# Minibinder mutations against a Niabella glycoside hydrolase

The target is a glycoside hydrolase from Niabella, possibly a single domain of it.

Target sequence: MTGANGIATQGKIFLVASGNYNDRSSSDSAFVYSHDQGKTWRLPVTMPAGYRSAVCFTGKNKAVTCGIAGIDISKDGGVNWKKISEEGFNTCAYNKADNSVYFVGNNGRVGKLLLR

Starting binder sequence: MKLDKELTRAELKLLIYALRNAFVELPEEDDDVRLLRISSILGNVFQNADVEIKDLDEAEEVLEKLEEYLEDDDETVRVRIED

Folding the sequences together gives this model.
Amino acid sequence: MTGANGIATQGKIFLVASGNYNDRSSSDSAFVYSHDQGKTWRLPVTMPAGYRSAVCFTGKNKAVTCGIAGIDISKDGGVNWKKISEEGFNTCAYNKADNSVYFVGNNGRVGKLLLR
Amino acid sequence: MKLDKELTRAELKLLIYALRNAFVELPEEDDDVRLLRISSILGNVFQNADVEIKDLDEAEEVLEKLEEYLEDDDETVRVRIED
């Protein structure tokens, strides 16, 4: 595995947002997950839809990943991802107090995703 | 800044790998992106959304302390790093 732009762990589930920073506008995605604490690594069945630079868990088996090319969610521990936005951000963090994901992008731009 | 969580050795190794990547893979002129990435990685692993690494010296100190925890052979380790 080369390049680890962002990581998140939840028990045995390890998620790695991977990809070439020098090609961050590319639609090509490099994301891997492990469900055995990093003993084996797999590509998602449905990949995030482009370069991603951060990932965070939002609940059991649930995660959000972001990058300058968009935002995806997974409900199955990183096996399948669905694009939910084309807005670009560099980082994301889950805030349990209000059940939201906060994003930080270029020029201090901030975004928020309220989770149900 | 407060980093306080019990991590498995596998989690700690992955964390260290990702932090080292932020120093190597990003060009020197993108230090603001590097610091944001490092803050995000630490915050997401330690489940602390308030983590903000202020400069590269602090980032290097955090990485160094994490690497010291790897010297123990324990399956899990309580990592505590505070500002």

All structures and effects on binding described here come from computational prediction, not measurement.

## The two helices

The first candidate combines L26F, S40P and V45G and is predicted to be strongly deleterious. In the starting design, binder Leu26 rests on target Tyr21, binder Ser40 hydrogen-bonds to the backbone of target Cys92, and binder Val45 lies against target Ile7. No reliable pose remains. Proline and glycine both tend to destabilize helices, so helix 2 may suffer.

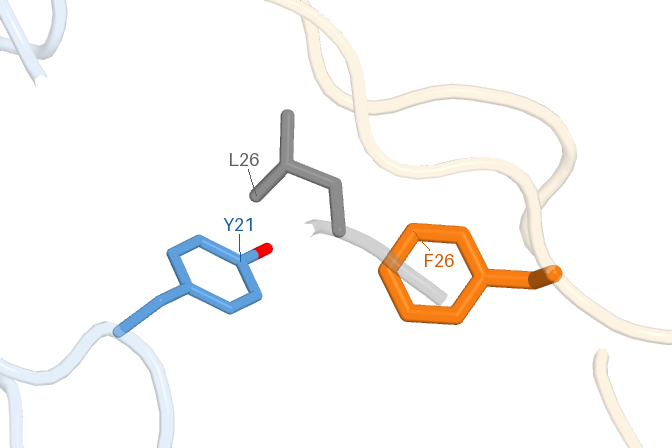
L26F near target Tyr21, overlaid on the earlier pose, with the old side chain gray, the new one orange and target residues blue. These views use one predicted model apiece and draw its polar contacts as dashes; some don't hold up in repeat predictions, and the text doesn't count them.

L14I, N21Y and R37Q together are also predicted to be strongly deleterious. The binder's Leu14 normally fits among target Ile7, Phe14, Val16 and Trp41, its Asn21 touches target Gly3, and its Arg37 hydrogen-bonds to target Asn5 and Tyr51. Both helices change at once, and the binder cannot be placed with confidence.

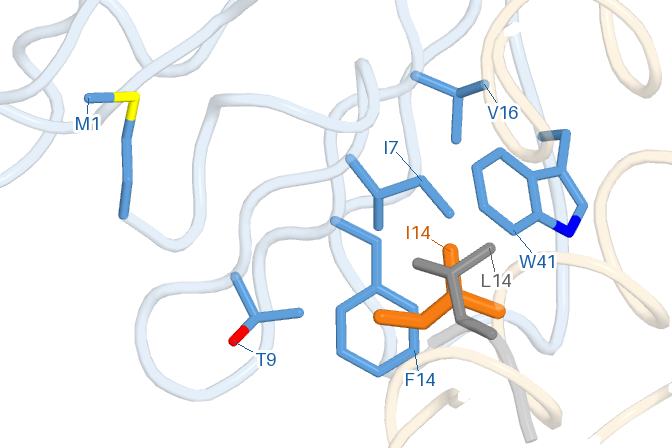
L14I beside target Ile7, Phe14, Val16 and Trp41.

Pairing L14V with R37N is predicted to be highly deleterious, again without a dependable pose. Valine may underfill the target's hydrophobic patch, while asparagine lacks arginine's reach and charge.

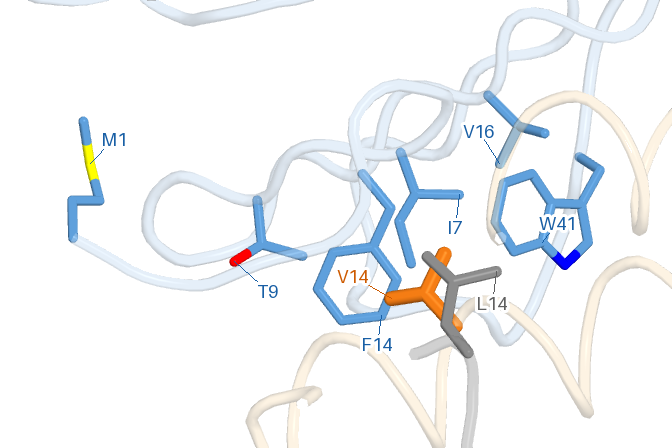
L14V beside target Ile7, Phe14, Val16 and Trp41.

A strongly deleterious effect is predicted for E11A, L36S and R37F. The binder gives up the side chains that hydrogen-bond to target Thr9 (Glu11) and cover target Val104 (Leu36), and phenylalanine cannot reproduce its Arg37 hydrogen bonds. The pose becomes uncertain.

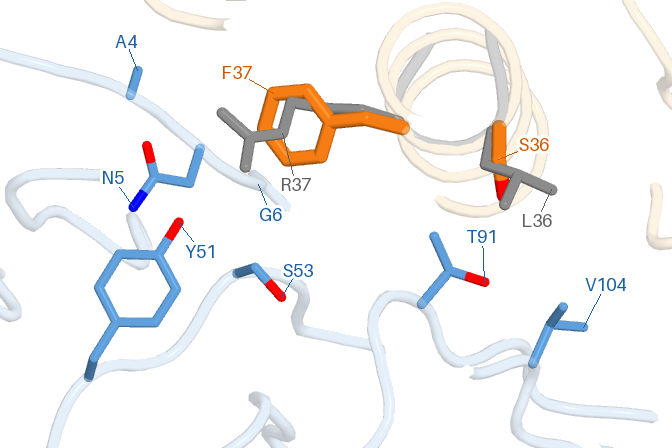
R37F and L36S overlaid on the earlier pose, near target Asn5, Tyr51, Thr91 and Val104.

A10G with I41M is predicted to be beneficial, and this candidate becomes the template. Binder Gly10 only grazes target Phe14 and Gln37, where alanine packed, while binder Met41 keeps isoleucine's contacts with target Gly6 and Ile7. In the binder's loop, Glu28 gains packing on target Tyr21 and a salt bridge to target Arg24, and Asp30 meets target Asn106. Binder Asn44 leaves target Cys56. Flexible methionine may let the binder settle differently, but neither mutation is tested alone.

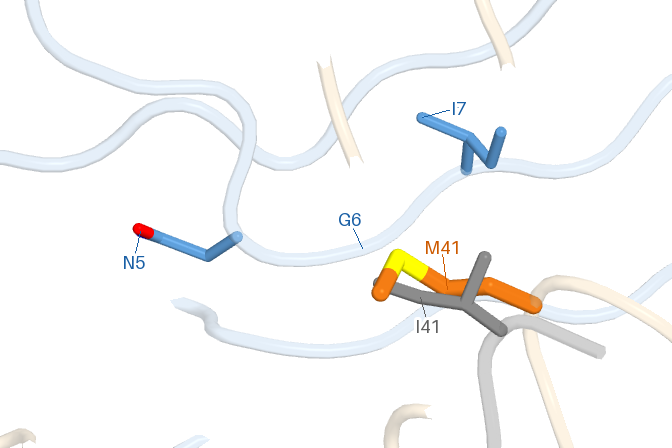
I41M beside target Asn5, Gly6 and Ile7.

## The connecting loop and neighboring helix positions

On the new template, Y17W with E28G is predicted to be strongly deleterious. Binder Trp17 keeps tyrosine's contact with target Ala4 and also reaches target Met1. Binder Gly28 hardly meets target Tyr21 and loses the salt bridge to target Arg24. The binder's Asp30 also lets go of target Asn106, and its Asn21 loses a hydrogen bond to target Ala4. Either the bulkier ring or the more flexible loop could be responsible.

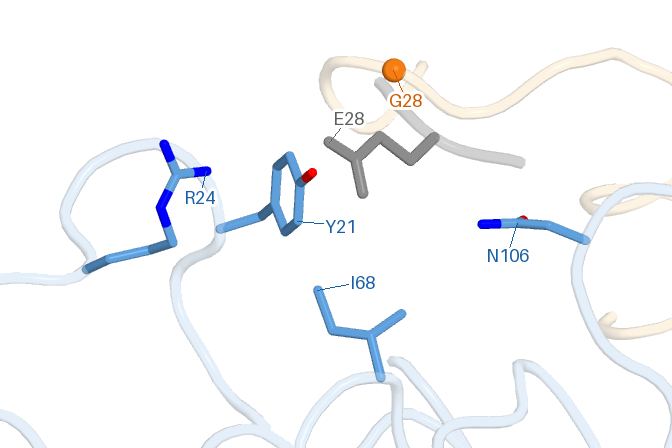
E28G near target Tyr21, Arg24 and Asn106.

The candidate carrying A18S and V33Y is predicted to be deleterious. Binder Ser18 still touches target Ile7, and binder Tyr33 still lies on target Asn90. Helix 2 gains some packing, but the binder's Tyr17 and Asn21 part from target Ala4, and its Glu28 from target Tyr21. A hydroxyl may suit the nonpolar isoleucine poorly, or the large ring may shift the binder.

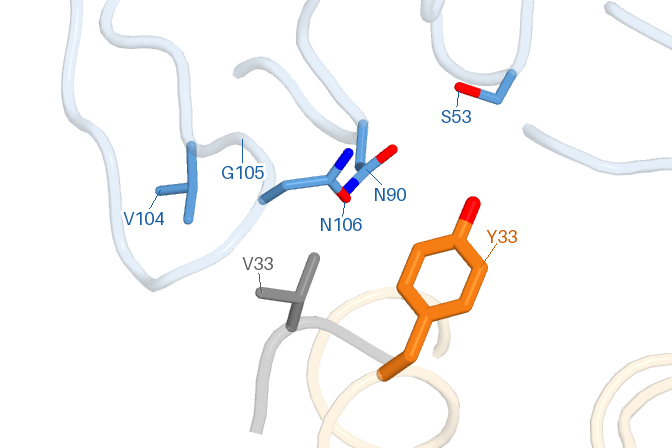
V33Y near target Asn90, Val104 and Asn106.

For L14I, E29A and R37I, the prediction is strongly deleterious, with no trustworthy pose. Binder Glu29 only brushes target Asn90 and Asn106, so the other mutations are likelier causes. Isoleucine reshapes the binder's hydrophobic contact at position 14, and at 37 it cannot replace arginine's hydrogen bond to the backbone of target Asn5.

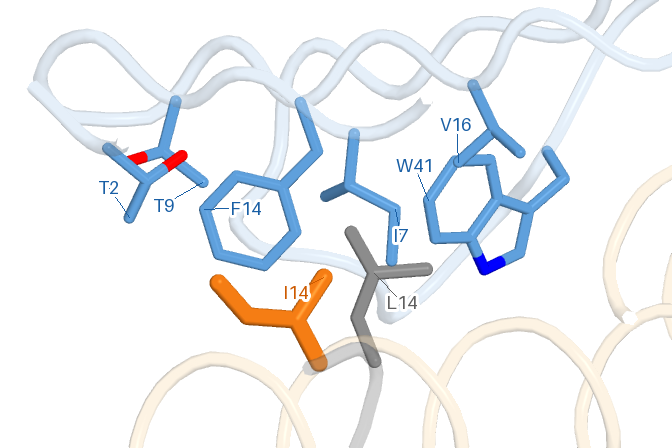
L14I among target Ile7, Thr9, Phe14, Val16 and Trp41.

P27L and E28Y are jointly predicted to be highly deleterious. The binder's Pro27 and Glu28 both rest on target Tyr21, whereas neither replacement holds a stable target contact. Binder Asp30 also loses its hydrogen bonds to target Asn106 and Asn107. Proline's rigidity may help hold this loop in a shape that fits.

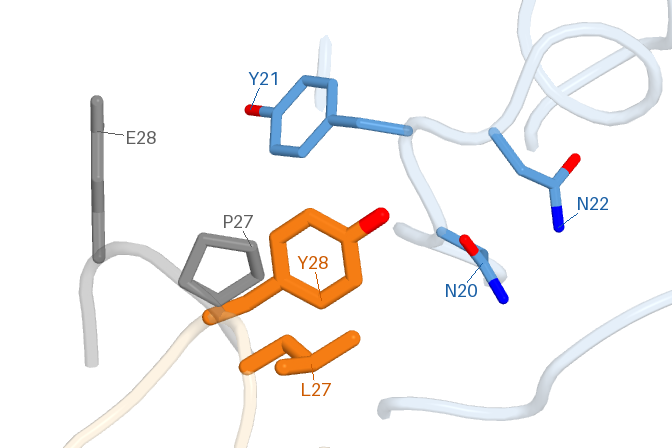
E28Y and P27L near target Asn20, Tyr21 and Asn22, with the old binder overlaid on the new pose.

## Contacts around target Ile7 and Thr9

Combining E11L, E28Y and V45Q is predicted to be strongly deleterious. Binder Leu11 still packs against target Thr9 and Phe14 but loses glutamate's hydrogen bond. Binder Tyr28 retains only a backbone hydrogen bond to target Asn106. Binder Gln45 hydrogen-bonds to target Thr9 instead of covering target Ile7, which also loses contact with binder Leu15 and Asn44. The new polar contact seems a poor exchange for burying that isoleucine.

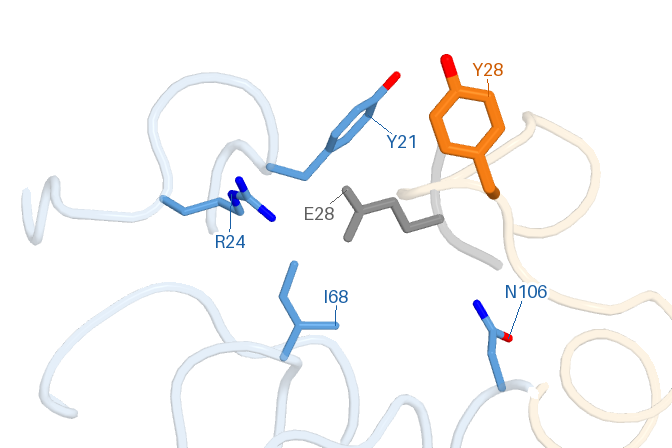
E28Y near target Tyr21, Arg24 and Asn106.

The set L15E, P27I and R37K is predicted to be strongly deleterious and yields no clear pose. Glutamate puts a charge where binder Leu15 covered target Ile7, and the loop loses its proline beside target Tyr21. Lysine preserves the charge of binder Arg37 but not its flat hydrogen-bonding group, though its share of the loss is unknown.

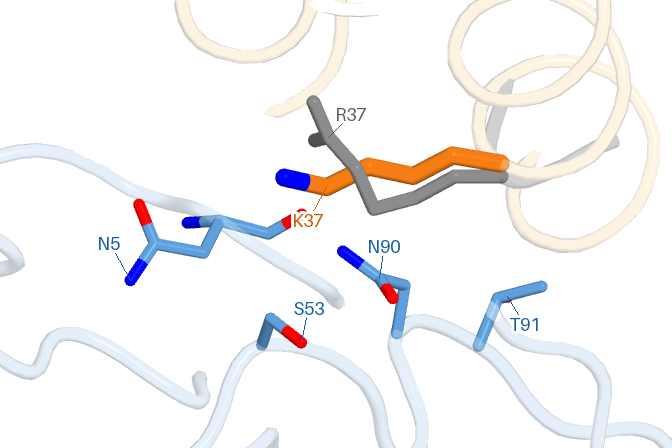
R37K overlaid on the earlier pose, near target Asn5, Ser53, Asn90 and Thr91.

Another strongly deleterious prediction comes with E11K, E29Q and M41L, and the binder's placement is unresolved. Lysine reverses a charge beside target Thr9 and Phe14, while leucine changes the shape lying over target Gly6 and Ile7. Binder position 29 has little target contact to lose.

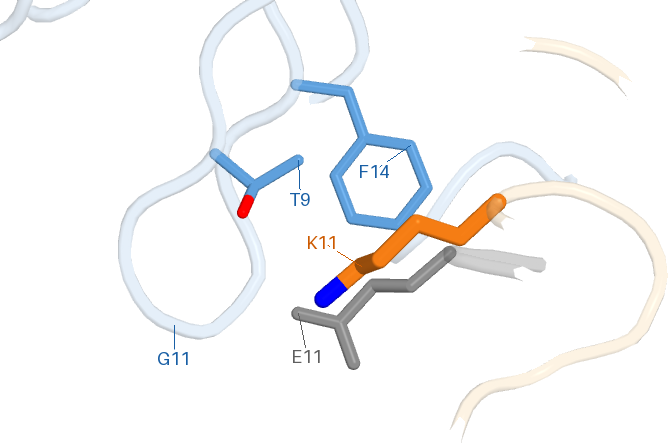
E11K near target Thr9, Gly11 and Phe14.

## Positions away from the target, and helix 2

F23I, L42I and V77I are together predicted to be beneficial, making this candidate the template. None of these binder positions touches the target consistently, before or after, and binder Glu11 loses its hydrogen bond to target Thr9. The contacts do not explain the gain, which might come from packing within the binder.

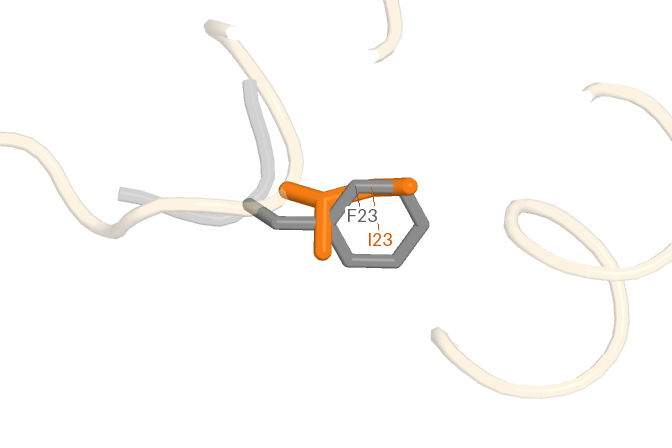
F23I, with no target residue close enough to be drawn.

S40A, E58Q and E64K are predicted to be neutral as a group, so the template stays. Binder Ala40 loses serine's hydrogen bond to the backbone of target Cys92 and only skims the surface, suggesting that this bond is dispensable. The other mutations lie in binder helix 3, without steady target contact.

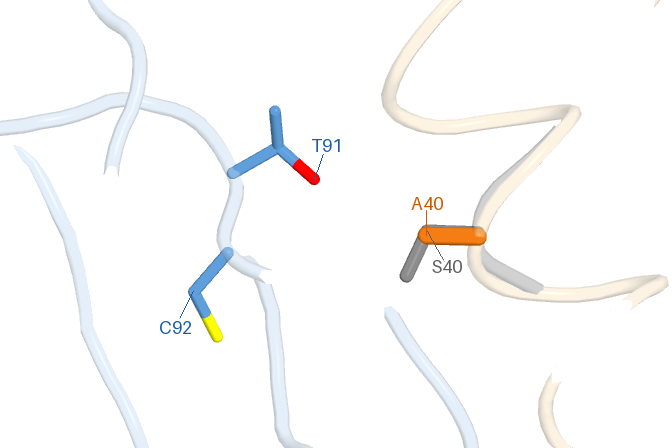
S40A beside target Thr91 and Cys92.

L15A with L36N is predicted to be strongly deleterious. Binder Ala15 no longer reaches target Ile7, and binder Asn36 leaves target Val104, barely meeting target Thr91. The unchanged binder Leu14 also loses target Val16 and Trp41. Removing nonpolar bulk from both helices appears to loosen the wider interface.

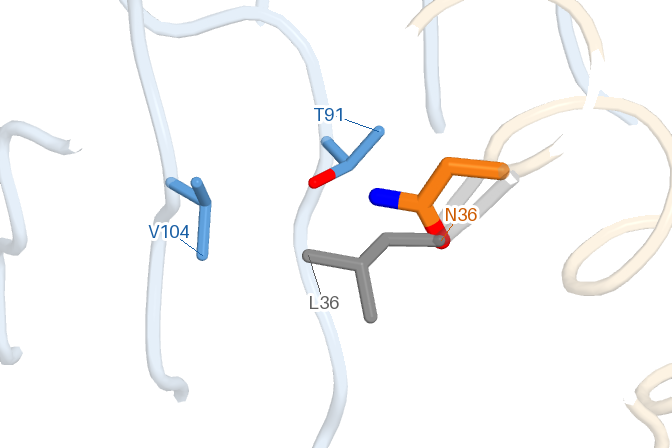
L36N near target Thr91 and Val104.

## The loop and the edges of the site

The combination of T8S, E28G and Q47D is predicted to be neutral and is not carried forward. Binder position 8 stays marginal, and binder Asp47 lacks glutamine's hydrogen bond to target Thr9, although binder Glu11 regains one there. Binder Gly28 loses target Tyr21 but keeps the backbone hydrogen bond to target Asn106, which needs no side chain. This casts suspicion on Y17W in the earlier E28G candidate, although that template differed and had the salt bridge to target Arg24.

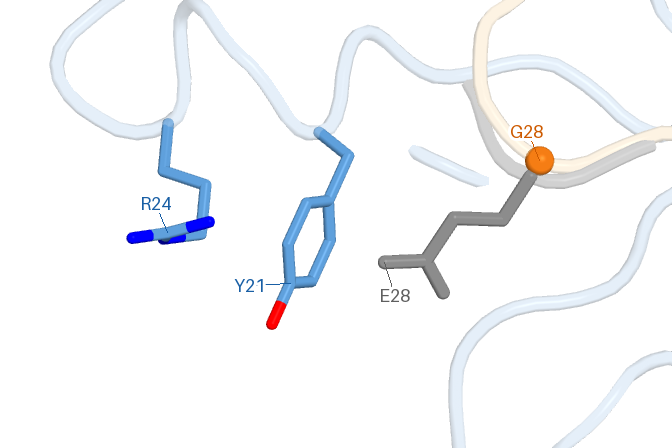
E28G near target Tyr21 and Arg24.

N21K, E28V and R37M are predicted to be strongly deleterious, leaving no convincing pose. Binder Asn21 has only glancing contact with the target's N-terminal residues, and valine cannot make binder Glu28's hydrogen bond to target Tyr21. Methionine might mimic binder Arg37's packing on target Ser53 and Thr91, but not its hydrogen bond to target Asn5.

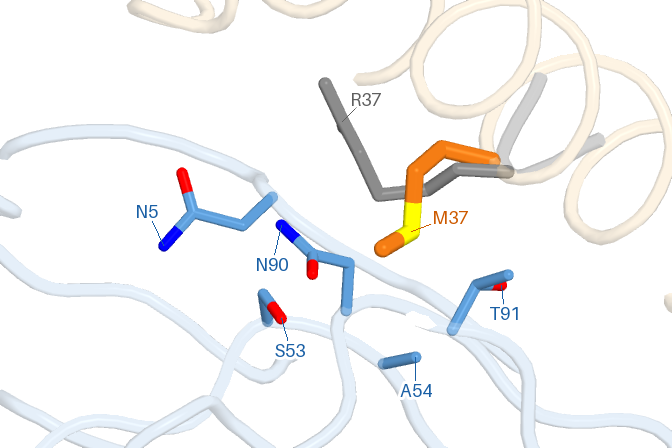
R37M overlaid on the earlier pose, near target Asn5, Ser53 and Thr91.

## The whole interface

The best design carries A10G, F23I, I41M, L42I and V77I. It is predicted to be a large improvement on the start, with a confidently modelled interface.

Final binder sequence: MKLDKELTRGELKLLIYALRNAIVELPEEDDDVRLLRISSMIGNVFQNADVEIKDLDEAEEVLEKLEEYLEDDDETIRVRIED

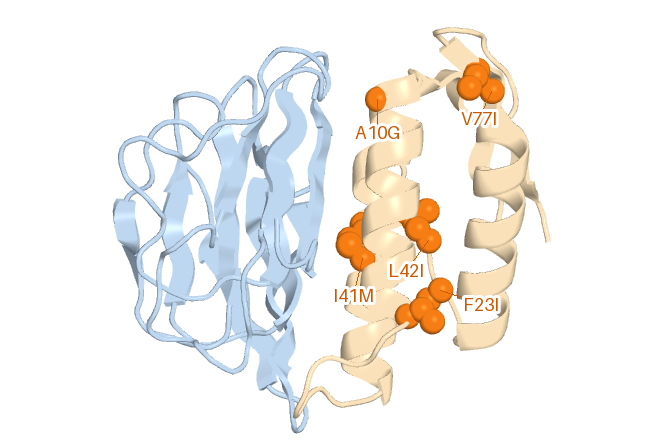
The final complex, with the target pale blue, the binder pale orange and side chains that differ from the start as orange spheres.

The predictions favor nonpolar cover for target Ile7, supplied by binder Leu14, Leu15, Ala18, Met41 and Val45. The same Leu14 reaches target Phe14, Val16 and Trp41, while binder Leu36 covers target Val104. They also favor arginine at binder position 37, hydrogen-bonding to target Asn5. Every candidate replacing it loses a reliable pose, though each carries other mutations too.

Around this center, the preferred designs keep the binder's Pro27 against target Tyr21, its Asp30 by target Asn106 and Asn107, its Glu11 on target Thr9 and Phe14, and its Asn44 bonded to the target backbone. The side chains of binder Glu28, Ser40 and Gln47 appear more negotiable, and changes away from the interface can help.

The predictions argue against shrinking the binder's contacting leucines, placing polar groups against target Ile7 or Val104, putting proline or glycine in helix 2, and adding larger aromatics at binder positions 17, 28 or 33. Because every candidate combines mutations, these preferences for individual positions remain inferences.